Designing a nanobody against an antibiotic biosynthesis monooxygenase

A tryptophan sits in a helix of the target, an antibiotic biosynthesis monooxygenase from Actinomycetota, near a methionine, a leucine and a phenylalanine. Charged side chains lie around this greasy patch. All structures and outcomes here come from computation, and none has been measured in the laboratory.

The target sequence is: MSEQGGPLFLVVTIKPRPDKRAEAEAQLQSMRRHTLEEPGCVFMHLVQPEDDPDNWVMLEMFRSRAAWNEHMRQPYNTEGNKILEDLLREPSDLRFLTEK

The starting nanobody is: QVQLVESGGGPVEAGGSLRLSCAASGRTSYIRNIAWFRQAPGKEREFLSVLRVLLDETSIADSVKGRFTMSRDPAKITVYLQMNGLKPEDTAVYYCAARHVFGIDGTADEDEYDDWGQGTQVTVSS

Predicted structure:
Amino acid sequence: MSEQGGPLFLVVTIKPRPDKRAEAEAQLQSMRRHTLEEPGCVFMHLVQPEDDPDNWVMLEMFRSRAAWNEHMRQPYNTEGNKILEDLLREPSDLRFLTEK
Amino acid sequence: QVQLVESGGGPVEAGGSLRLSCAASGRTSYIRNIAWFRQAPGKEREFLSVLRVLLDETSIADSVKGRFTMSRDPAKITVYLQMNGLKPEDTAVYYCAARHVFGIDGTADEDEYDDWGQGTQVTVSS
């Protein structure tokens, strides 16, 4: 876990349902666009592993743990996560990383 | 799936205290919210408290605020409900429940929870 004042990175594994991939992508990109407007968000990239095309990754960086906590409270994030529940095969896996 | 097991219930005299535990196992990395509910005989399930795991933040229902406290073991996915000043009306089966979708609102709605423990009986004698 990062210290309160240091930057926070995340690798989020996202597993869309095969018949819901377009909807999942659209929802994730909508959430990403809103999140990029947050002063505390440095970057978000929705990417697909070349060797694992059935799973996606959101690469994220926030200026601090506090910034990420504020992000989690945003309506587009809380409502988006409810919508995603029906679009994903399983809950997202969140991996928190700190800078070396 | 997430498996939840409550423990620590039992008989207690009015005014006494109990500490309930909820141990989670299985796919515990899926857990976003963990809540305590209770159900007295003939009544609907009642929300008591929730831990928002990703924020390490708890909320307590007004009906038990000041008497009940929720906490967790930072080394494991185990949550606790400390119950003080127990009254006969606290007699109920106490359940923990886990939700896999993160939520700030709606956390008191039992229909939003994906996995439930078997419950532990608390009986408060006068």
């Amino acid at each position: 876990m990062s210290e309160q004042g240091g930057p926070l990175f995340l690798v989020v594994t996202i597993k869309p349902r095969p018949d819901k991939r377009a909807e999942a992508e659209a929802q994730l990109q909508s959430m990403r666009r809103h999140t990029l407007e947050e002063p505390g968000c440095v970057f978000m990239h929705l990417v697909q592993p070349e060797d694992d095309p059935d799973n996606w990754v959101m690469l994220e960086m926030f200026r601090s743990r506090a910034a990420w906590n504020e992000h989690m409270r945003q309506p587009y994030n809380t409502e988006g996560n409810k919508i995603l529940e029906d679009l994903l095969r399983e809950p997202s896996d969140l991996r928190f990383l700190t800078e070396k | 799936q997430v498996q939840l097991v409550e423990s620590g219930g039992g008989p207690v005299e009015a005014g006494g205290s109990l500490r309930l535990s909820c141990a989670a196992s299985g796919r515990t990395s899926y857990i976003r919210n963990i809540a305590w509910f209770r159900q007295a005989p003939g009544k609907e399930r009642e929300f008591l408290s929730v831990l928002r795991v990703l924020l390490d933040e708890t909320s307590i229902a007004d009906s038990v605020k000041g008497r009940f406290t929720m906490s967790r073991d930072p080394a494991k996915i185990t949550v606790y409900l400390q119950m003080n000043g127990l009254k006969p009306e606290d007699t109920a089966v106490y359940y923990c429940a886990a939700r896999h979708v993160f939520g700030i609102d709606g956390t008191a709605d039992e229909d939003e929870y994906d996995d439930w423990g078997q419950g532990t009986q608390v009986t408060v004698s006068s």

Numbering runs sequentially along each chain and follows no antibody scheme. Every edit is made to the binder, and each trial is compared with the baseline, the best design up to that point.

Is the Tyr30Trp variant predicted to bind the target more tightly than the baseline? Yes, more tightly, and the edit is kept. In CDR1, Tyr30 rests against the target's loop residues Glu90 and Pro91 and hydrogen bonds to Glu90. Tryptophan gives up the bond but keeps the packing, so its broader ring probably covers this loop well enough to outweigh the loss.

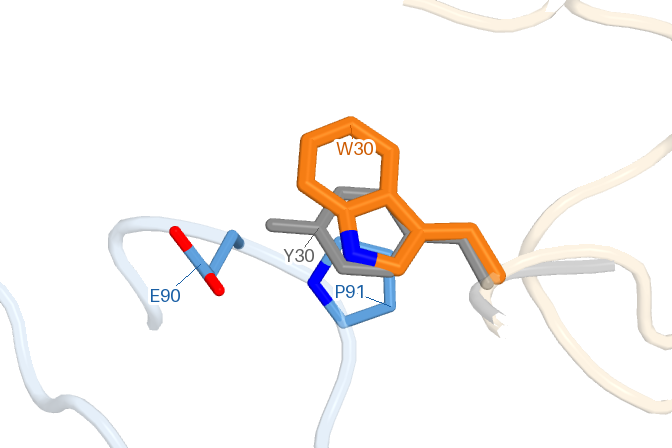
Tyr30Trp beside the target's Glu90 and Pro91, with the old side chain gray, the new one orange and target residues blue. The close-ups each come from a single predicted structure, whose polar contacts are dashed; the description keeps to bonds found in a majority of the models.

Are Leu54Arg, Val101Thr and Phe102His together an upgrade? No, they are a large predicted downgrade, with no reliable docked structure. Leu54 in CDR2 lies on the target's Trp68 and Leu94. In CDR3, Val101 meets the target's Asn81, Lys82 and Glu85, and Phe102 its Met72 and Thr78. Each edit makes a nonpolar contact residue more polar, which plausibly spoils the packing.

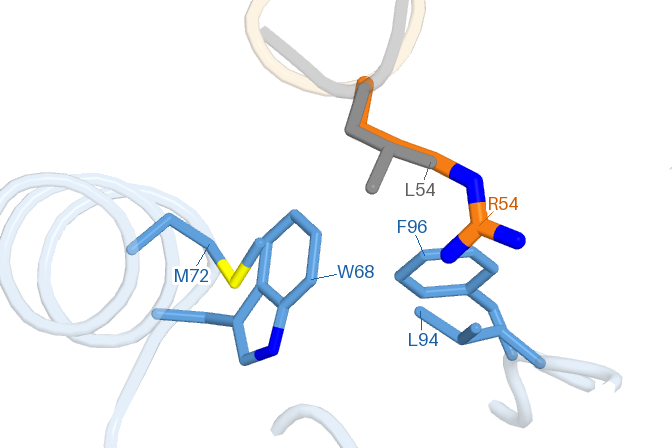
Leu54Arg, overlaid on the earlier design's pose, near the target's Trp68, Met72, Leu94 and Phe96.

With Arg32Phe, Leu54Phe and Ile104Leu, is binding tighter, looser or the same? Much looser, by prediction, and the binder's placement becomes uncertain. The edits remove Arg32's hydrogen bond to the backbone of the target's Ser92, enlarge residue 54 and reshape residue 104, which lies against the target's Arg73. Their effects cannot be separated.

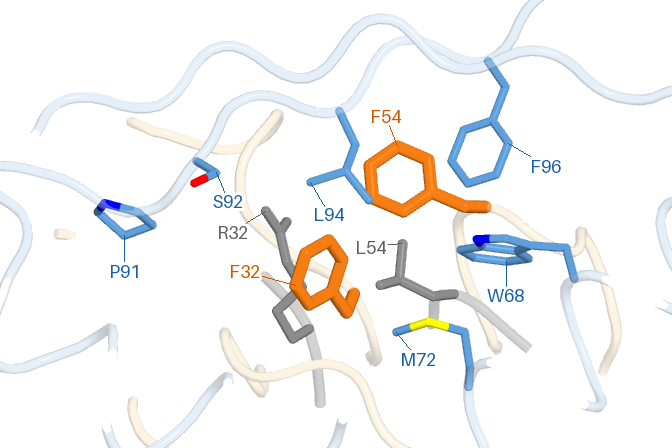
Leu54Phe and Arg32Phe near the target's Trp68, Met72, Ser92 and Leu94.

Suppose someone swaps in Ser29Asn, Leu54Tyr and Asp114His: is that an upgrade? Yes, a predicted upgrade, and all three carry forward. Ser29 only grazes the target's Asp93, whereas the longer asparagine hydrogen bonds to it. Tyr54 lies on the target's Trp68 and Met72, and Phe102 gains contact with its Asn81 and Leu94. In CDR3, His114 replaces a negative charge near the target's Glu85 with a hydrogen bond. Any of these may contribute.

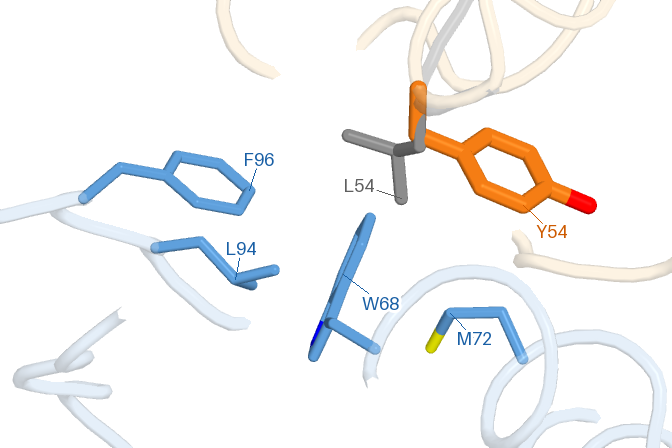
Leu54Tyr among the target's Trp68, Met72, Leu94 and Phe96.

Would you expect Arg32Thr, His100Tyr and His114Arg to help the binder engage? No, they are predicted to hinder it, so the baseline stays. Tyr100 packs against the target's Pro91 as histidine does, and Arg114 forms a salt bridge with its Glu85. The short Thr32, however, loses the bond to the target's Ser92, a likely cost that this trial does not isolate.

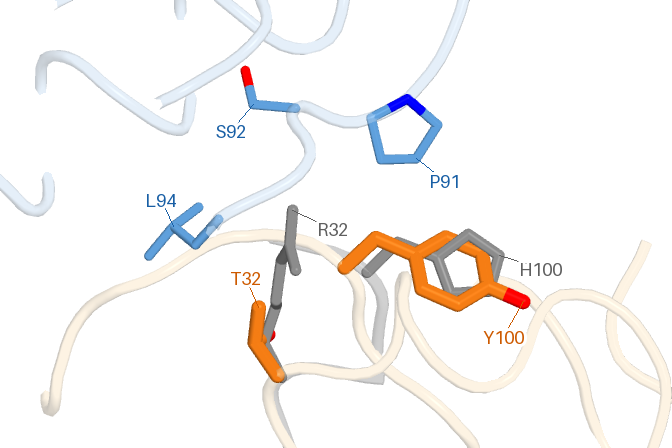
Arg32Thr and His100Tyr near the target's Pro91, Ser92 and Leu94.

Which way does binding move with Gly103Ala? Downward in the model, and the edit is dropped. Gly103 in CDR3 brushes the target's Thr78. Alanine makes no lasting contact, while Ile104 picks up Thr78. The contacts explain little, but the loop may need glycine's backbone freedom.

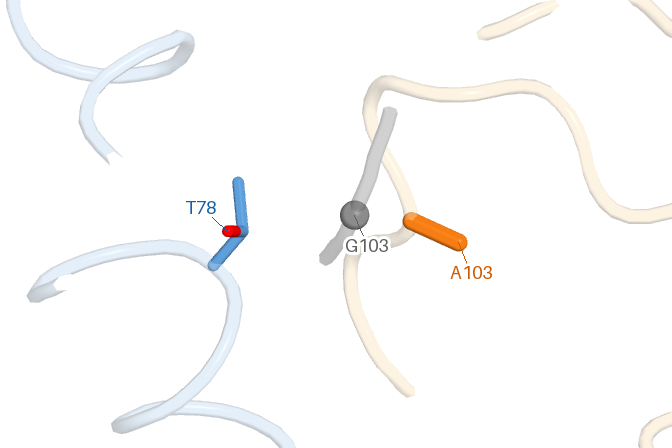
Gly103Ala near the target's Thr78.

Does the variant with Arg52Tyr, Arg99Gly and Thr107Val bind more tightly than the baseline? Yes, it is predicted to, and it becomes the new baseline. None of the new residues touches the target steadily, but Gly99 in CDR3 removes a positive charge near the target's Lys82. Nearby packing also shifts: Tyr54 gains the target's Leu94, Leu55 its Met72, and Phe102 trades its Asn81 and Leu94 for Thr78. Less repulsion and better seated loops are both possible reasons.

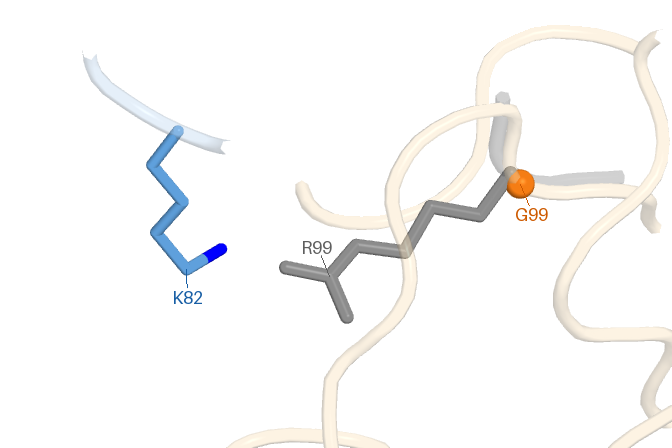
Arg99Gly near the target's Lys82.

Is the combination of Tyr54Arg, Val101Thr and Phe102Leu an upgrade? No, it is a steep computed downgrade, without a trustworthy pose. Tyr54 in the baseline covers the target's Trp68, Leu94 and Phe96, a patch that probably suits a charge poorly. Residue 102 stays nonpolar this time, which does not rescue the other two edits.

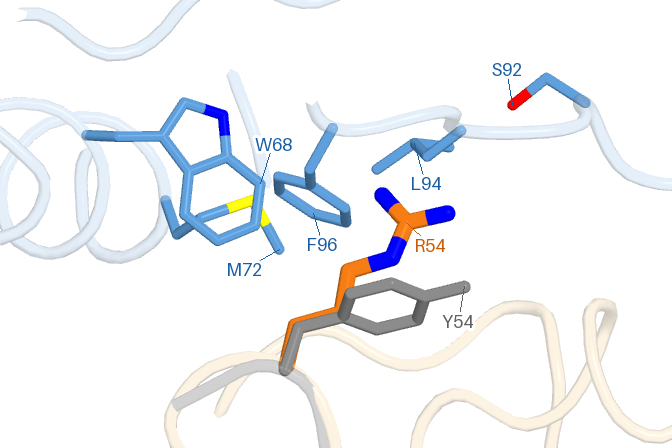
Tyr54Arg, overlaid on the earlier design's pose, near the target's Trp68, Leu94 and Phe96.

Does Arg27Lys make binding tighter, looser or the same? About the same, as predicted, so Arg27 stays. This CDR1 arginine forms a salt bridge with the target's Glu90, while lysine finds no steady partner. The bridge seems to add little, at least while the positive charge remains.

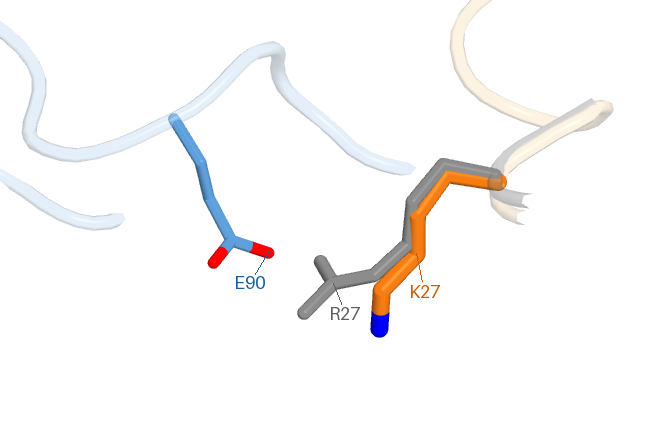
Arg27Lys near the target's Glu90.

Suppose His114Asp goes in alone: is that an upgrade? No, it is a large predicted downgrade. The hydrogen bond to the target's Glu85 gives way to two carboxylates close together, and Phe102 slips off the target's Thr78. Repulsion is the likely cause, and this reversal suggests that Asp114His mattered in the earlier gain.

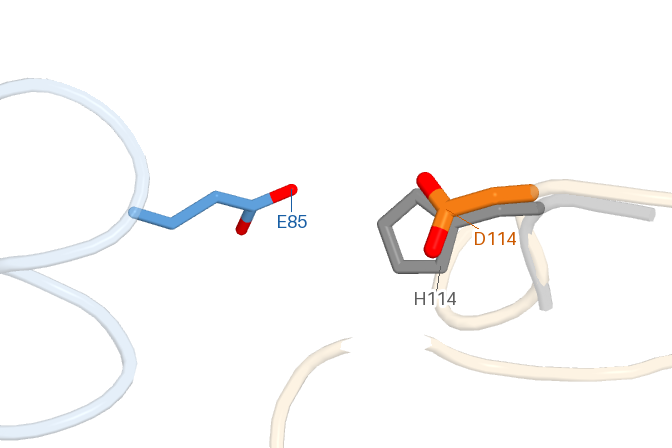
His114Asp beside the target's Glu85.

Should Trp30Tyr, Val101Leu and Ile104Val help engagement? No, they are expected to hinder it greatly. Tyr30 regains its bond to the target's Glu90, but Leu101 keeps only Glu85 of valine's target partners, and the smaller Val104 leaves the target's Arg73. Tyr54 also loses the target's Leu94 to Phe102. Even similar nonpolar side chains seem to fit differently here.

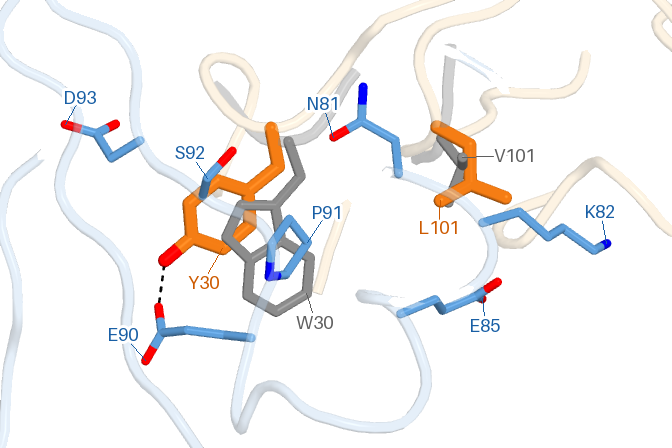
Trp30Tyr and Val101Leu near the target's Asn81, Lys82, Glu85, Glu90 and Pro91.

In which direction does Arg32Leu take binding? Sharply downward, the model predicts. In the baseline, Arg32 of CDR1 hydrogen bonds to both the backbone and the side chain of the target's Ser92. Leucine can do neither, and Tyr54 loses the target's Leu94. A long hydrogen bond donor appears important, consistent with the trials containing Phe32 and Thr32.

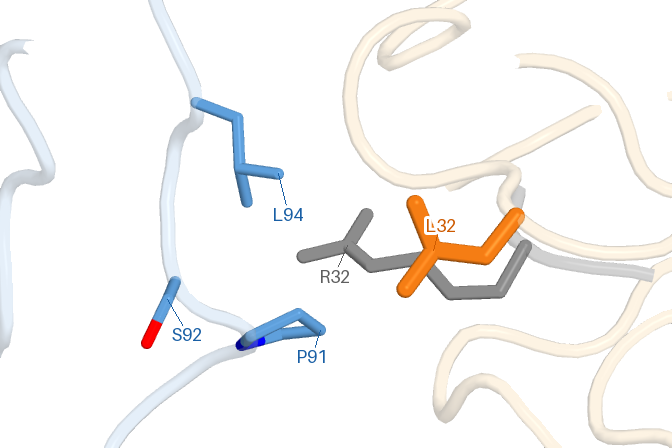
Arg32Leu near the target's Pro91, Ser92 and Leu94.

Do Tyr54Ile, Glu57Ser and Ile104Ser give tighter binding than the baseline? No, predicted binding is far weaker, with no dependable arrangement. The ring over the target's Trp68 goes, as do two partners of its Arg73: the salt bridge from Glu57 in CDR2 and the packing from Ile104. Which loss matters most is unknown.

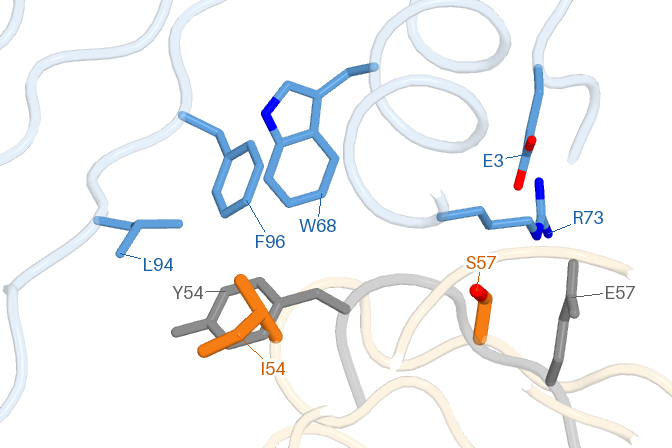
Tyr54Ile and Glu57Ser near the target's Trp68, Arg73, Leu94 and Phe96.

Is the set of Trp30Tyr, Ile104Val and His114Asp an upgrade? No, it is a major predicted downgrade. Tyr30 again bonds to the target's Glu90, but Val104 loses its Arg73, Asp114 faces its Glu85, and Tyr54 shifts from its Leu94 and Phe96 toward Met72. His114Asp is very costly alone, so little can be concluded about Val104.

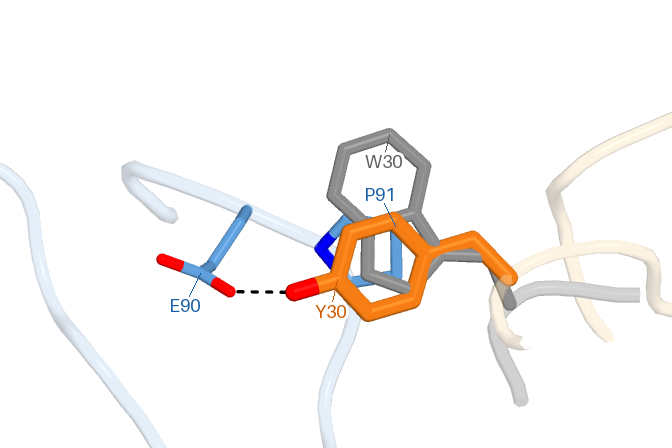
Trp30Tyr beside the target's Glu90 and Pro91.

What is the verdict on Asn29Ser, Gly99Arg and His114Asp: tighter, looser or the same? Far looser, as modelled. These returns to starting residues give up hydrogen bonds to the target's Asp93 and Glu85, and restore like charges beside its Lys82 and Glu85. Asp114 could account for the decline by itself.

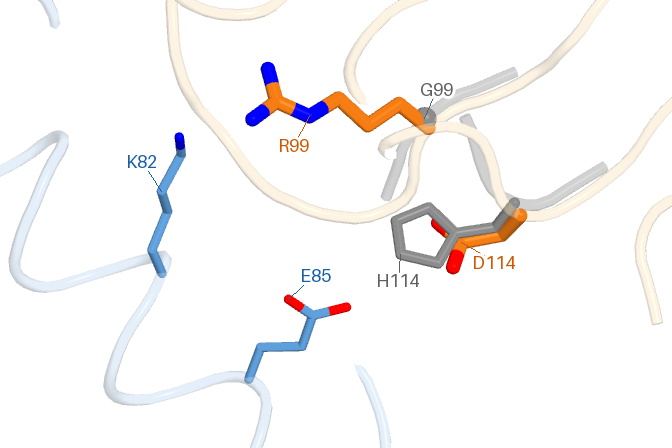
His114Asp and Gly99Arg near the target's Glu85 and Lys82.

Suppose Arg27Leu, Glu57Gly and Ile104Leu are swapped in: is that an upgrade? No, it is a severe predicted downgrade, and the complex cannot be placed with confidence. Salt bridges to the target's Glu90 and Arg73 both become impossible. Since Lys27 loses the first at little cost, the changes around Arg73 are suspect, though leucine also removes the charge at 27.

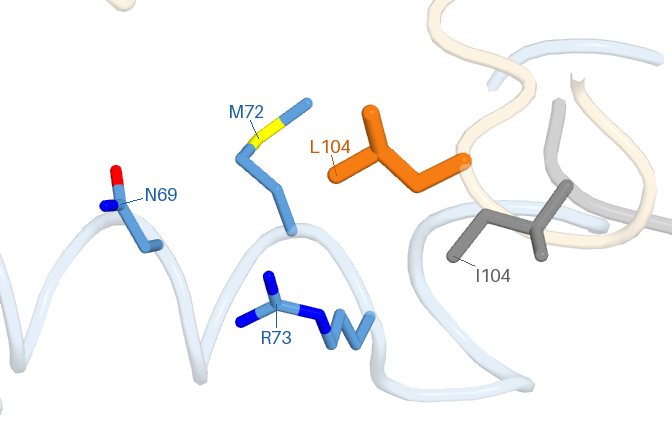
Ile104Leu near the target's Asn69, Met72 and Arg73.

Would Trp30Phe, Tyr54Ile and Glu57Trp help the binder engage? No, they are expected to hinder it badly, and no convincing pose emerges. The side chains on the target's Pro91 and Trp68 both shrink, while a bulky neutral ring replaces the acid paired with its Arg73. Packing and charge pairing may both suffer.

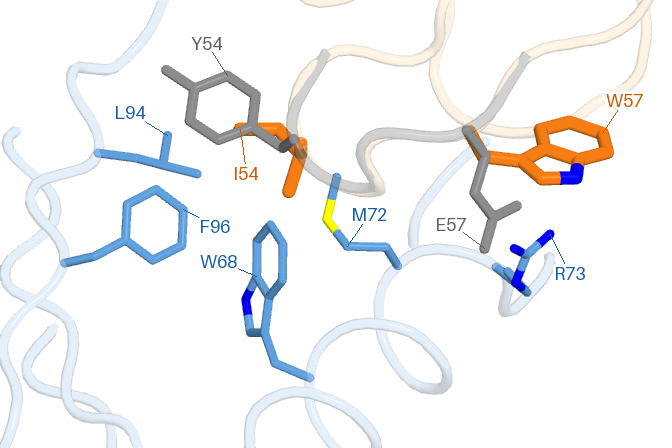
Tyr54Ile and Glu57Trp, overlaid on the earlier design's pose, near the target's Trp68, Arg73 and Leu94.

Where does binding go with Arg27Ile, Asn29Tyr and Ile104Phe? Far downward in the prediction, with the binding geometry unresolved. Isoleucine cannot pair with the target's Glu90, and large rings replace Asn29 at its Asp93 and Ile104 at its Arg73. Crowding is possible, but no new contacts are available to confirm it.

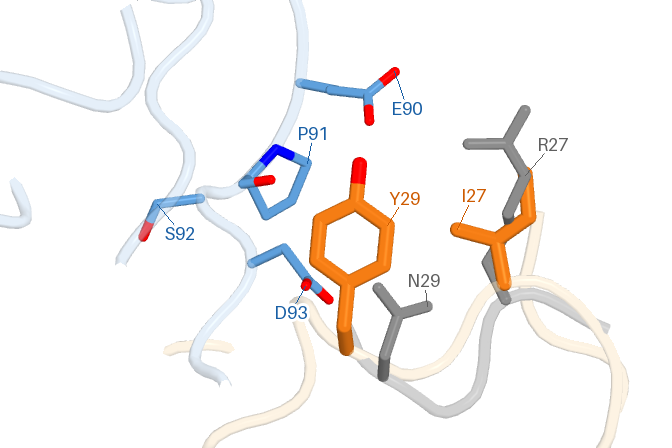
Asn29Tyr and Arg27Ile, overlaid on the earlier design's pose, near the target's Glu90 and Asp93.

Does a binder with Asn29Tyr, Glu57Gln and Glu112Leu hold the target more tightly than the baseline? No, its computed binding is much weaker and its position uncertain. The small amide facing the target's Asp93 is gone, along with the acids that pair with its Arg73 and Lys82. Losing this charge matching is a plausible cause, though no edit is tested alone.

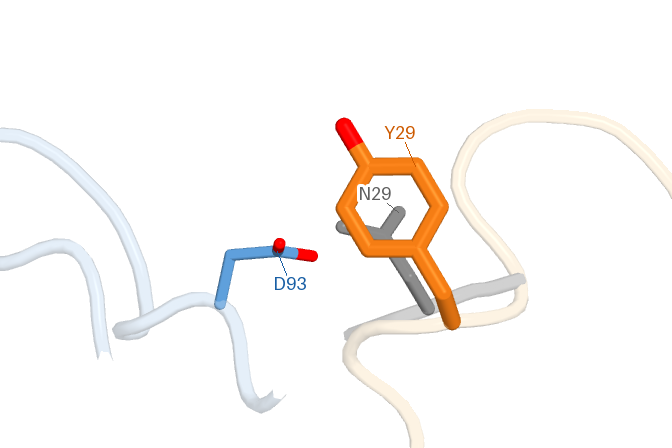
Asn29Tyr, overlaid on the earlier design's pose, near the target's Asp93.

The best design overall carries Ser29Asn, Tyr30Trp, Arg52Tyr, Leu54Tyr, Arg99Gly, Thr107Val and Asp114His. It is predicted to bind far better than the start, with a confidently modelled interface.

Its sequence is: QVQLVESGGGPVEAGGSLRLSCAASGRTNWIRNIAWFRQAPGKEREFLSVLYVYLDETSIADSVKGRFTMSRDPAKITVYLQMNGLKPEDTAVYYCAAGHVFGIDGVADEDEYHDWGQGTQVTVSS

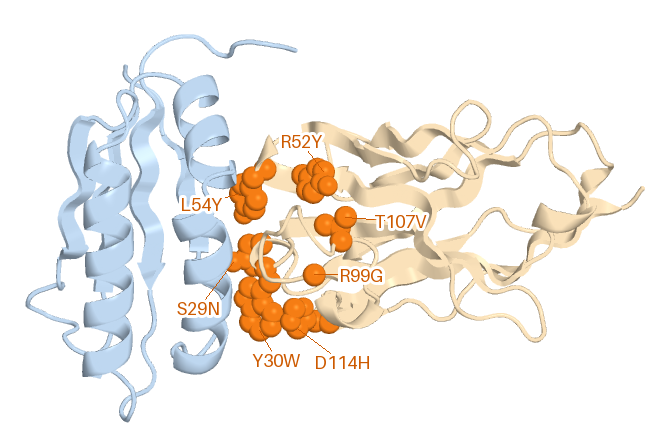
The final complex, with the target pale blue, the binder pale orange and side chains that differ from the start as orange spheres.

What does this target want from a binder? The clearest predictions, from single edits, favor tryptophan over tyrosine at binder position 30 against the target's Glu90 and Pro91, arginine at 32 to bond with its Ser92, glycine at 103, and histidine over aspartate at 114 beside its Glu85. Position 27 accepts arginine or lysine.

With less certainty, since these edits come in groups, the predictions favor Tyr54 on the target's Trp68 patch, Val101 and Phe102 along its helical surface, and Ile104 against its Arg73. They also favor Asn29 facing the target's Asp93, and the acids Glu57 and Glu112 opposite its Arg73 and Lys82. They argue against like charges near the target's Glu85 and possibly Lys82, and against making the binder's nonpolar contact residues polar.